The starting design is an antibody Fv set against a loop-rich face of NADPH-dependent 7-cyano-7-deazaguanine reductase from Vesicomyosocius okutanii. All structures and outcomes here are model predictions, and none comes from an experiment.

Target sequence: MSSQPNKNLKVFDNPNIERNFIIQINMPEFTCLCPKTGQPDFATLYLEYIADKVCIELKSLKMYIWSYRSKGEFHEAVTNKILDDLIQISNPRFMRLKAIFNVRGGIYTTIIAEYQQKNWTFKTKIDLQYQG

Starting design: VH: QVQLVQSGAEVKKPGASVKVSCKASGYTFTNFALHWVRQAPGQGLEWIGYINPDDGETYYNQKFKNRVTMTRDTSTSTAYMELSRLRSEDTAVYYCARVNTVDGKGPGDLPIWGQGTTLTVSS VL: DIQMTQSPSSLSASVGDRVTITCKASQSLRYDPKNYLNWYQQKPGKAPKLLIYAASLLQSGVPSRFSGSGSGTDFTLTISPVQAEDFATYYCQQDYSDPVTFGAGTKLELK

Modelled complex:
Amino acid sequence: MSSQPNKNLKVFDNPNIERNFIIQINMPEFTCLCPKTGQPDFATLYLEYIADKVCIELKSLKMYIWSYRSKGEFHEAVTNKILDDLIQISNPRFMRLKAIFNVRGGIYTTIIAEYQQKNWTFKTKIDLQYQG
Amino acid sequence: QVQLVQSGAEVKKPGASVKVSCKASGYTFTNFALHWVRQAPGQGLEWIGYINPDDGETYYNQKFKNRVTMTRDTSTSTAYMELSRLRSEDTAVYYCARVNTVDGKGPGDLPIWGQGTTLTVSS
Amino acid sequence: DIQMTQSPSSLSASVGDRVTITCKASQSLRYDPKNYLNWYQQKPGKAPKLLIYAASLLQSGVPSRFSGSGSGTDFTLTISPVQAEDFATYYCQQDYSDPVTFGAGTKLELK
């Protein structure tokens, strides 16, 4: 039994396609498995994006994120995979994913991955904020 | 409603010039690149170039570089494409088209098209 | 310049058929993770209509019987099932770089 995470993702039409606005989504209970030990890794995910034609539907995003609970992933790989999957289904003008992994062996890991459409220029002085 | 309305059909002789207009409505004209694309009878689509209406910056297909000029008038929300030294091969329908993405420049997908302007060049 | 090669140049189909049209770029259209490839439908006397953007994403208002796939240099538009209103000419277009280029078109005709 397998599900490809991006098959569960859904989008809806951006109701305000002709302006830039920031969508911020906090997912504080992200869980995946350490690929070396099989033990749970825990993280808080901060997703920020400026939508283009479509916005990401929140129920499907929740199910997509939950699907990682049984997957062994390196912190860097899973953060970039989630970002890539979200870009592929929504083609945002800008997207940033910050993953703050719980301390392990006295070390915190924070992964920040970013995307911007090739021909789009961020003209706004909107201050993109993080909690962390 | 977002709309692009183009000027009417033109008949020209070889060597003349034509200026086609594209009037935009229903959106902020300066926030989106406008492209020009033509189609000769029975042929495919041929890209001519684009203009960024905010600063007037243009990029032309090299095939047309010495014969095409794209301009705009922000006070009337109208873009123009002028093609000079016309040849019979320039007989085509000329379209303006707008990119999707606000504040996007240059290449993009084109969801909004004008109705087309037919140009006939004959002696 | 990026050349776009479409095939076939024409094909015939019946209502209800599955149709596949291909588009090959002379260089990669991928700016990771997005593929800069769009598909348009054009009926005689009408402007082109955007169907698919970013290789696989459906434009708003376009029926789900249209789908796009592929990556890099090789792309496919699929229509399944074909409806009466789908007989038209289809164009691929790259928006990866200047100059923008289109495929030569594929005419879909009623069998």

Binder residues carry H: for the heavy chain or L: for the light, and target residues have no prefix. Numbering is sequential along each chain.

CDR-H3 lies between target segments E18 to N20 and Q117 to K123, also reaching D52, K53 and R93. CDR-L1 spans from the helix bearing D84 and I87 across to Y115 and K118. CDR-L2 meets D13, K53 and I89.

## Mutant 1: H:V102I/L:K34Q

H:V102I/L:K34Q comes out far ahead of the starting design in the prediction and becomes the parent sequence. In CDR-H3, isoleucine keeps valine's contact with E18 and the backbone hydrogen bond to W120, while trading R19 for R93. In CDR-L1, glutamine hydrogen-bonds to N91 as lysine did, adds a bond to the I87 backbone, and removes a positive charge. Nearby, L:Y31 gains contact with Y115 and L:P33 with Q88. This mutant alone cannot divide the credit between its mutations.

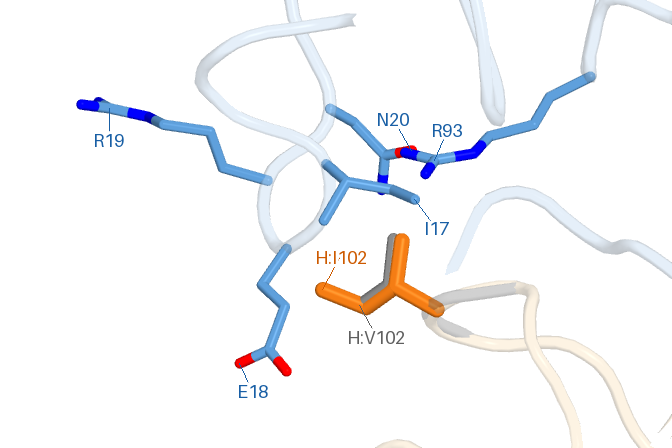
H:V102I, with the old side chain gray, the new one orange, and target residues I17, E18, R19, N20 and R93 blue. These views use one predicted model apiece and draw its polar contacts as dashes; the text goes by what most predictions agree on, which may be fewer bonds.

## Mutant 2: H:D103E

H:D103E scores level with the parent sequence and is not kept. The longer CDR-H3 acid still hydrogen-bonds to N20 and rests against K123, but its salt bridge to that lysine disappears. The bridge therefore seems to contribute little.

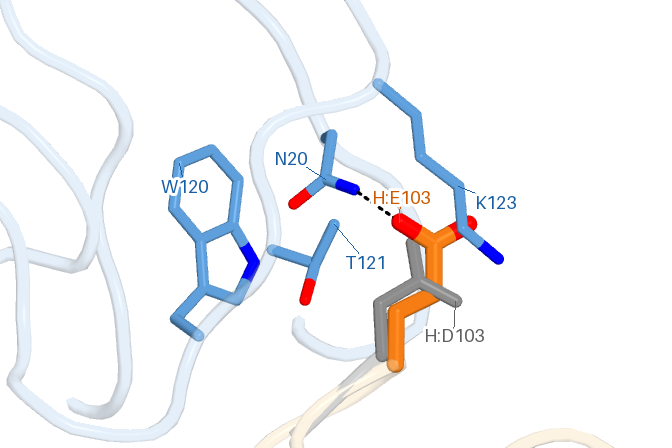
H:D103E beside target residues N20, W120, T121 and K123.

## Mutant 3: L:Y31D

The predicted effect of L:Y31D is neutral, so tyrosine stays. Its ring lies against Y115 and K118, whereas the short aspartate only grazes that stretch. Elsewhere, H:N31 gains a hydrogen bond to E18 and CDR-H3 loses some packing. The contacts do not clearly explain why losing the ring costs so little.

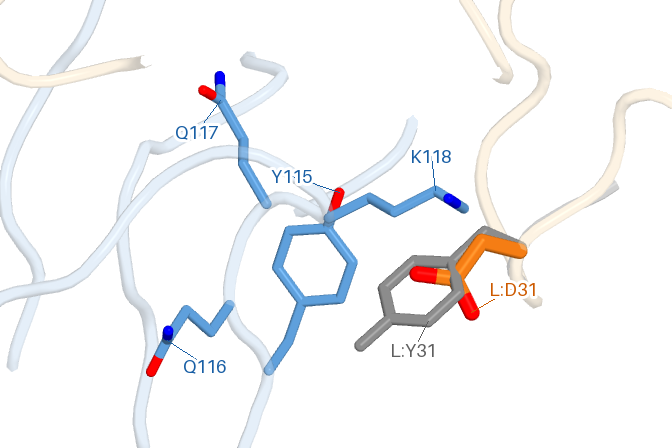
L:Y31D alongside target residues Y115 to K118.

## Mutant 4: L:D32R

L:D32R is a slightly better predicted binder and is carried forward. The CDR-L1 aspartate sits close to another acid, D84 on the target helix, and arginine forms a salt bridge there instead. Turning repulsion into attraction is the likely benefit, though the heavy chain also gains contacts with I17, E18 and R19.

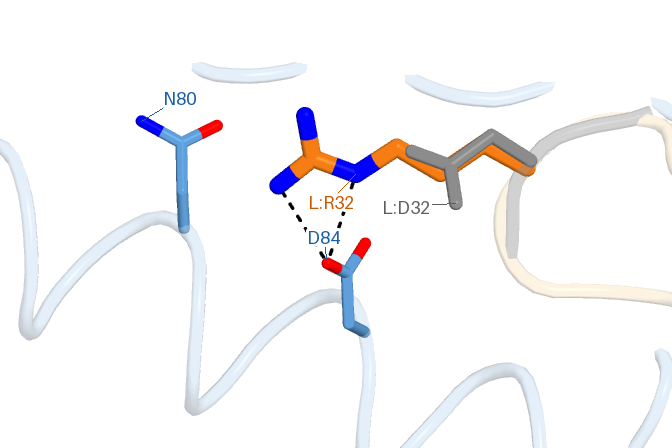
L:D32R with target residues N80 and D84.

## Mutant 5: L:Q34I

L:Q34I leaves the prediction essentially unchanged, and glutamine stays. Isoleucine cannot make glutamine's hydrogen bonds to N91 and the I87 backbone, but it nestles against both residues. Q88 loses contact with L:P33 and gains a bond from L:S56. Nonpolar packing appears to be an adequate substitute here.

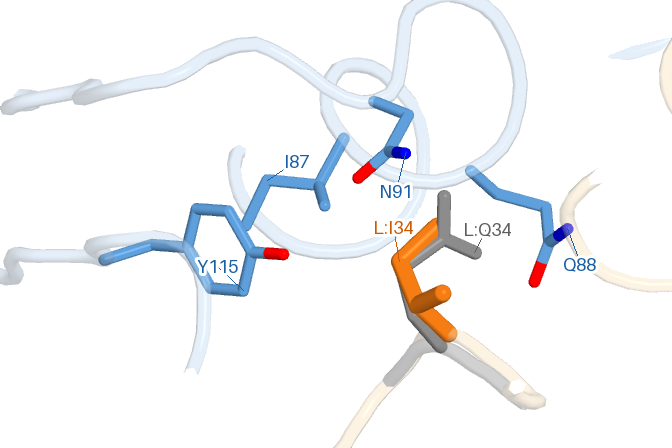
L:Q34I among target residues I87, Q88, N91 and Y115.

## Mutant 6: H:I102V

The reversion H:I102V ties with the parent sequence, which retains isoleucine. Valine keeps the E18 contact and the backbone bond to W120, and touches R93 in place of R19 and N20. Since the extra carbon is dispensable here, L:K34Q probably supplies most of the gain in mutant 1, although the background now includes L:D32R.

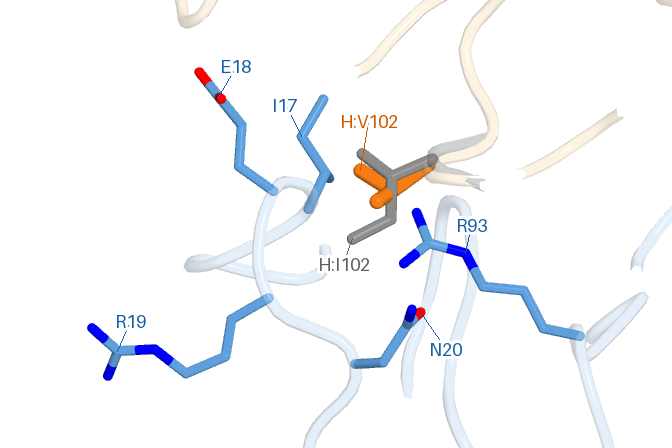
H:I102V near target residues I17 to N20 and R93.

## Mutant 7: H:N100T/L:Q34I

Together, H:N100T/L:Q34I come out even in the prediction, and neither is adopted. In CDR-H3, threonine gives up asparagine's bonds to D52 and R93 and hydrogen-bonds to K53, while L:I34 again leans on I87 and N91. E18 loses its bonds to H:T28 and H:N31 but gains a salt bridge with H:R98. These exchanges may roughly cancel.

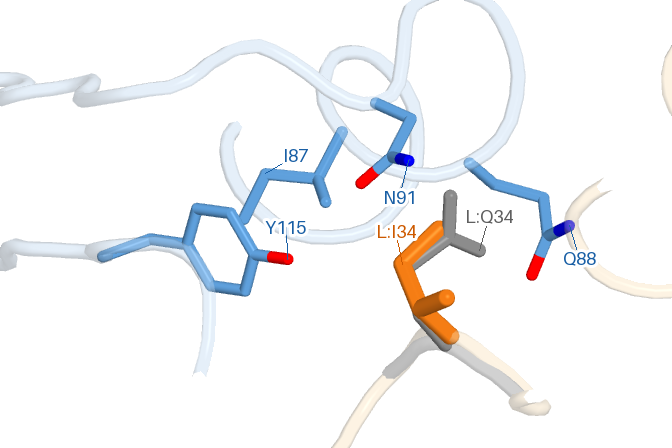
L:Q34I from the double mutant, with target residues I87, Q88, N91 and Y115.

## Mutant 8: L:S60R

L:S60R scores about the same as the parent sequence and is set aside. In CDR-L2, serine's hydrogen bond to D13 becomes a salt bridge with added packing. Meanwhile, CDR-H1 loses contacts with I17 and E18, and H:K105 approaches the like-charged K123, which may offset any benefit.

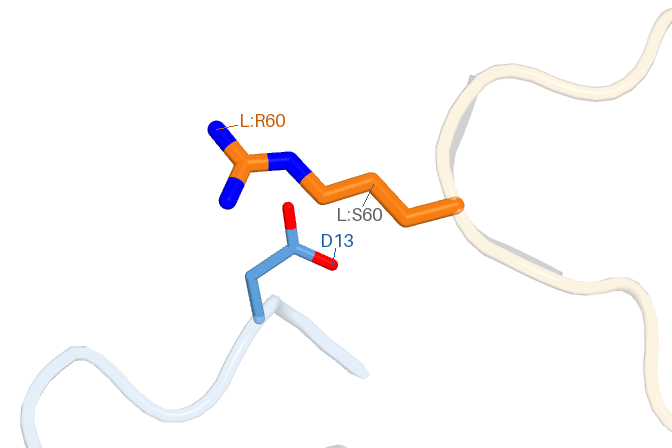
L:S60R next to target residue D13.

## Mutant 9: L:Y31V/L:Y53E

For L:Y31V/L:Y53E the predicted effect is negative, and both tyrosines stay. Valine loses the ring's packing and the hydrogen bond to the Q116 backbone, merely brushing K118. At framework position L:53, glutamate still lies against K53 and adds a salt bridge to it, plus a hydrogen bond to N91. However, H:N100 loses its bond to D52 and H:D103 its bridge to K123.

The earlier tolerance of L:Y31D casts suspicion on L:Y53E, perhaps because stripping water from a carboxylate costs more than its new bonds repay. Neither mutation is tested alone, so the cause remains uncertain.

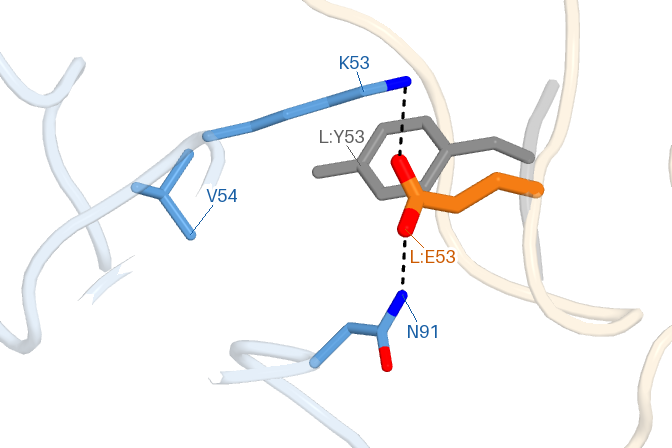
L:Y53E with target residues K53, V54 and N91.

## Mutant 10: H:N100H

H:N100H is neither a better nor a poorer predicted binder, so asparagine remains. Histidine preserves the D52 hydrogen bond and K53 contact and reaches I17, but the backbone bond to R93 goes, as do CDR-H1 bonds to E18. The position seems to accept polar side chains of several shapes.

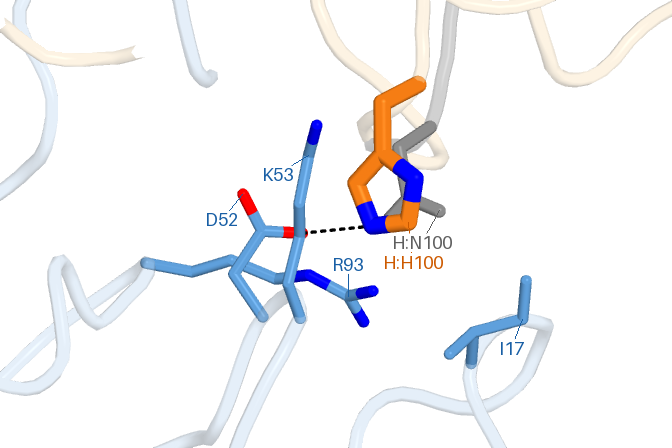
H:N100H amid target residues I17, D52, K53 and R93.

## Mutant 11: H:I102L

With H:I102L the prediction holds steady, and the parent sequence stands. Leucine fits against E18, R19 and R93, without isoleucine's N20 contact or backbone bond to W120. Valine, isoleucine and leucine all fare alike, suggesting that the exact branching matters little.

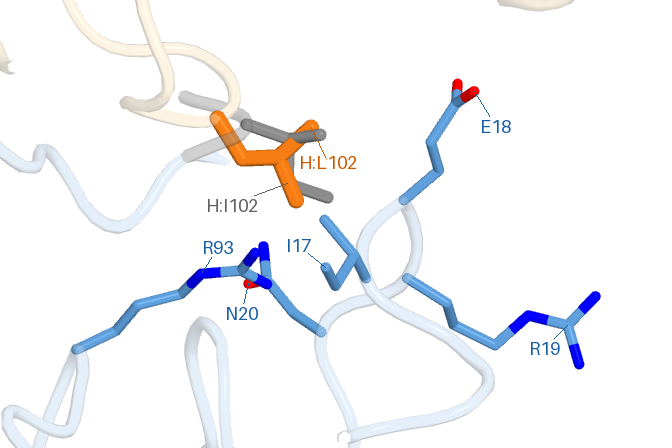
H:I102L beside target residues I17 to N20 and R93.

## Mutant 12: H:D103E

H:D103E, now in the presence of L:D32R, again has a neutral predicted effect and is not retained. Glutamate keeps the N20 hydrogen bond and K123 contact but loses the salt bridge. The repeat strengthens the inference that this bridge is optional.

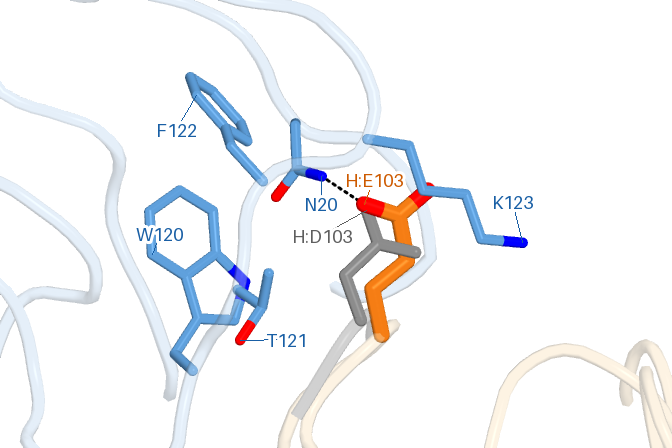
H:D103E with target residues N20 and W120 to K123.

## Mutant 13: H:G104S

H:G104S scores slightly above the parent sequence and replaces it. Glycine hardly engages N119 and W120, whereas serine hydrogen-bonds to the N119 backbone. Its CDR-H3 neighbours adjust: H:D103 leaves K123 for backbone bonding with T121 and contact with F122, and H:K105 settles against T121. The gain may come from the new bond, from a less flexible loop, or from both.

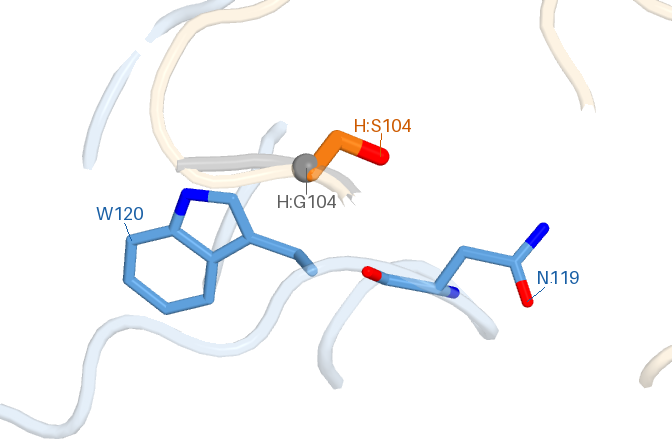
H:G104S next to target residues N119 and W120.

## Mutant 14: L:Q34I

On the updated parent sequence, L:Q34I comes out level in the prediction and is left out. Packing against I87 and N91 once more replaces glutamine's hydrogen bonds, while K123 gains a salt bridge with H:D54 and a like-charged neighbour in H:K105. If L:K34Q drives the early gain, removing lysine is a likelier reason than adding a hydrogen bond.

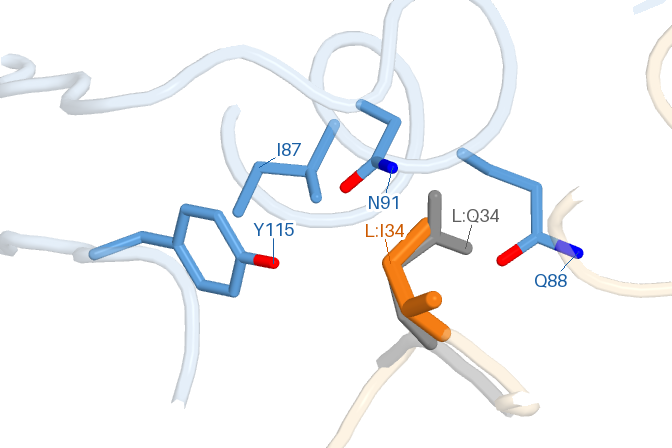
L:Q34I shown with target residues I87, Q88, N91 and Y115.

## The final design and what the target wants

The best design is mutant 13, which carries H:V102I/H:G104S/L:D32R/L:K34Q. It is a far better predicted binder than the starting design, and its interface is modelled with confidence.

Final design: VH: QVQLVQSGAEVKKPGASVKVSCKASGYTFTNFALHWVRQAPGQGLEWIGYINPDDGETYYNQKFKNRVTMTRDTSTSTAYMELSRLRSEDTAVYYCARVNTIDSKGPGDLPIWGQGTTLTVSS VL: DIQMTQSPSSLSASVGDRVTITCKASQSLRYRPQNYLNWYQQKPGKAPKLLIYAASLLQSGVPSRFSGSGSGTDFTLTISPVQAEDFATYYCQQDYSDPVTFGAGTKLELK

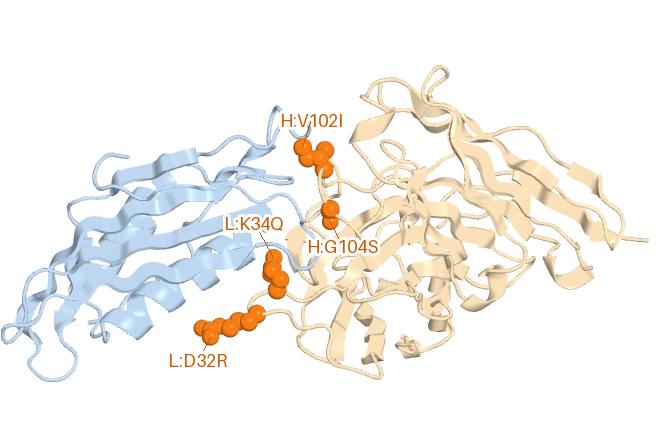
The final complex, with the target pale blue, the binder pale orange and side chains that differ from the start as orange spheres.

CDR-L1 and CDR-H3 carry most of the modelled interface. Along the target helix, the predictions favor arginine over an acid at L:32, opposite D84. At L:34 they favor an uncharged side chain that fits against I87 and N91, with glutamine and isoleucine serving equally.

In CDR-H3, they slightly favor serine over glycine at H:104, where the loop follows the backbone from N119 to T121. They accept a polar residue at H:100 beside D52 and K53, a branched aliphatic at H:102 against E18, and either acid at H:103 bonding to N20. Other contacts, including L:Y36 and L:Y96 with K118 and H:D109 with K53, appear in both the starting and final designs but remain untested.

The predictions argue against combining L:Y31V with L:Y53E, and keeping the tyrosine against K53 is the cautious choice. They also give no general reward for salt bridges: the one to D84, which relieves a repulsion, accompanies a small gain, while the mutants adding one to D13 or K53 do not come out ahead.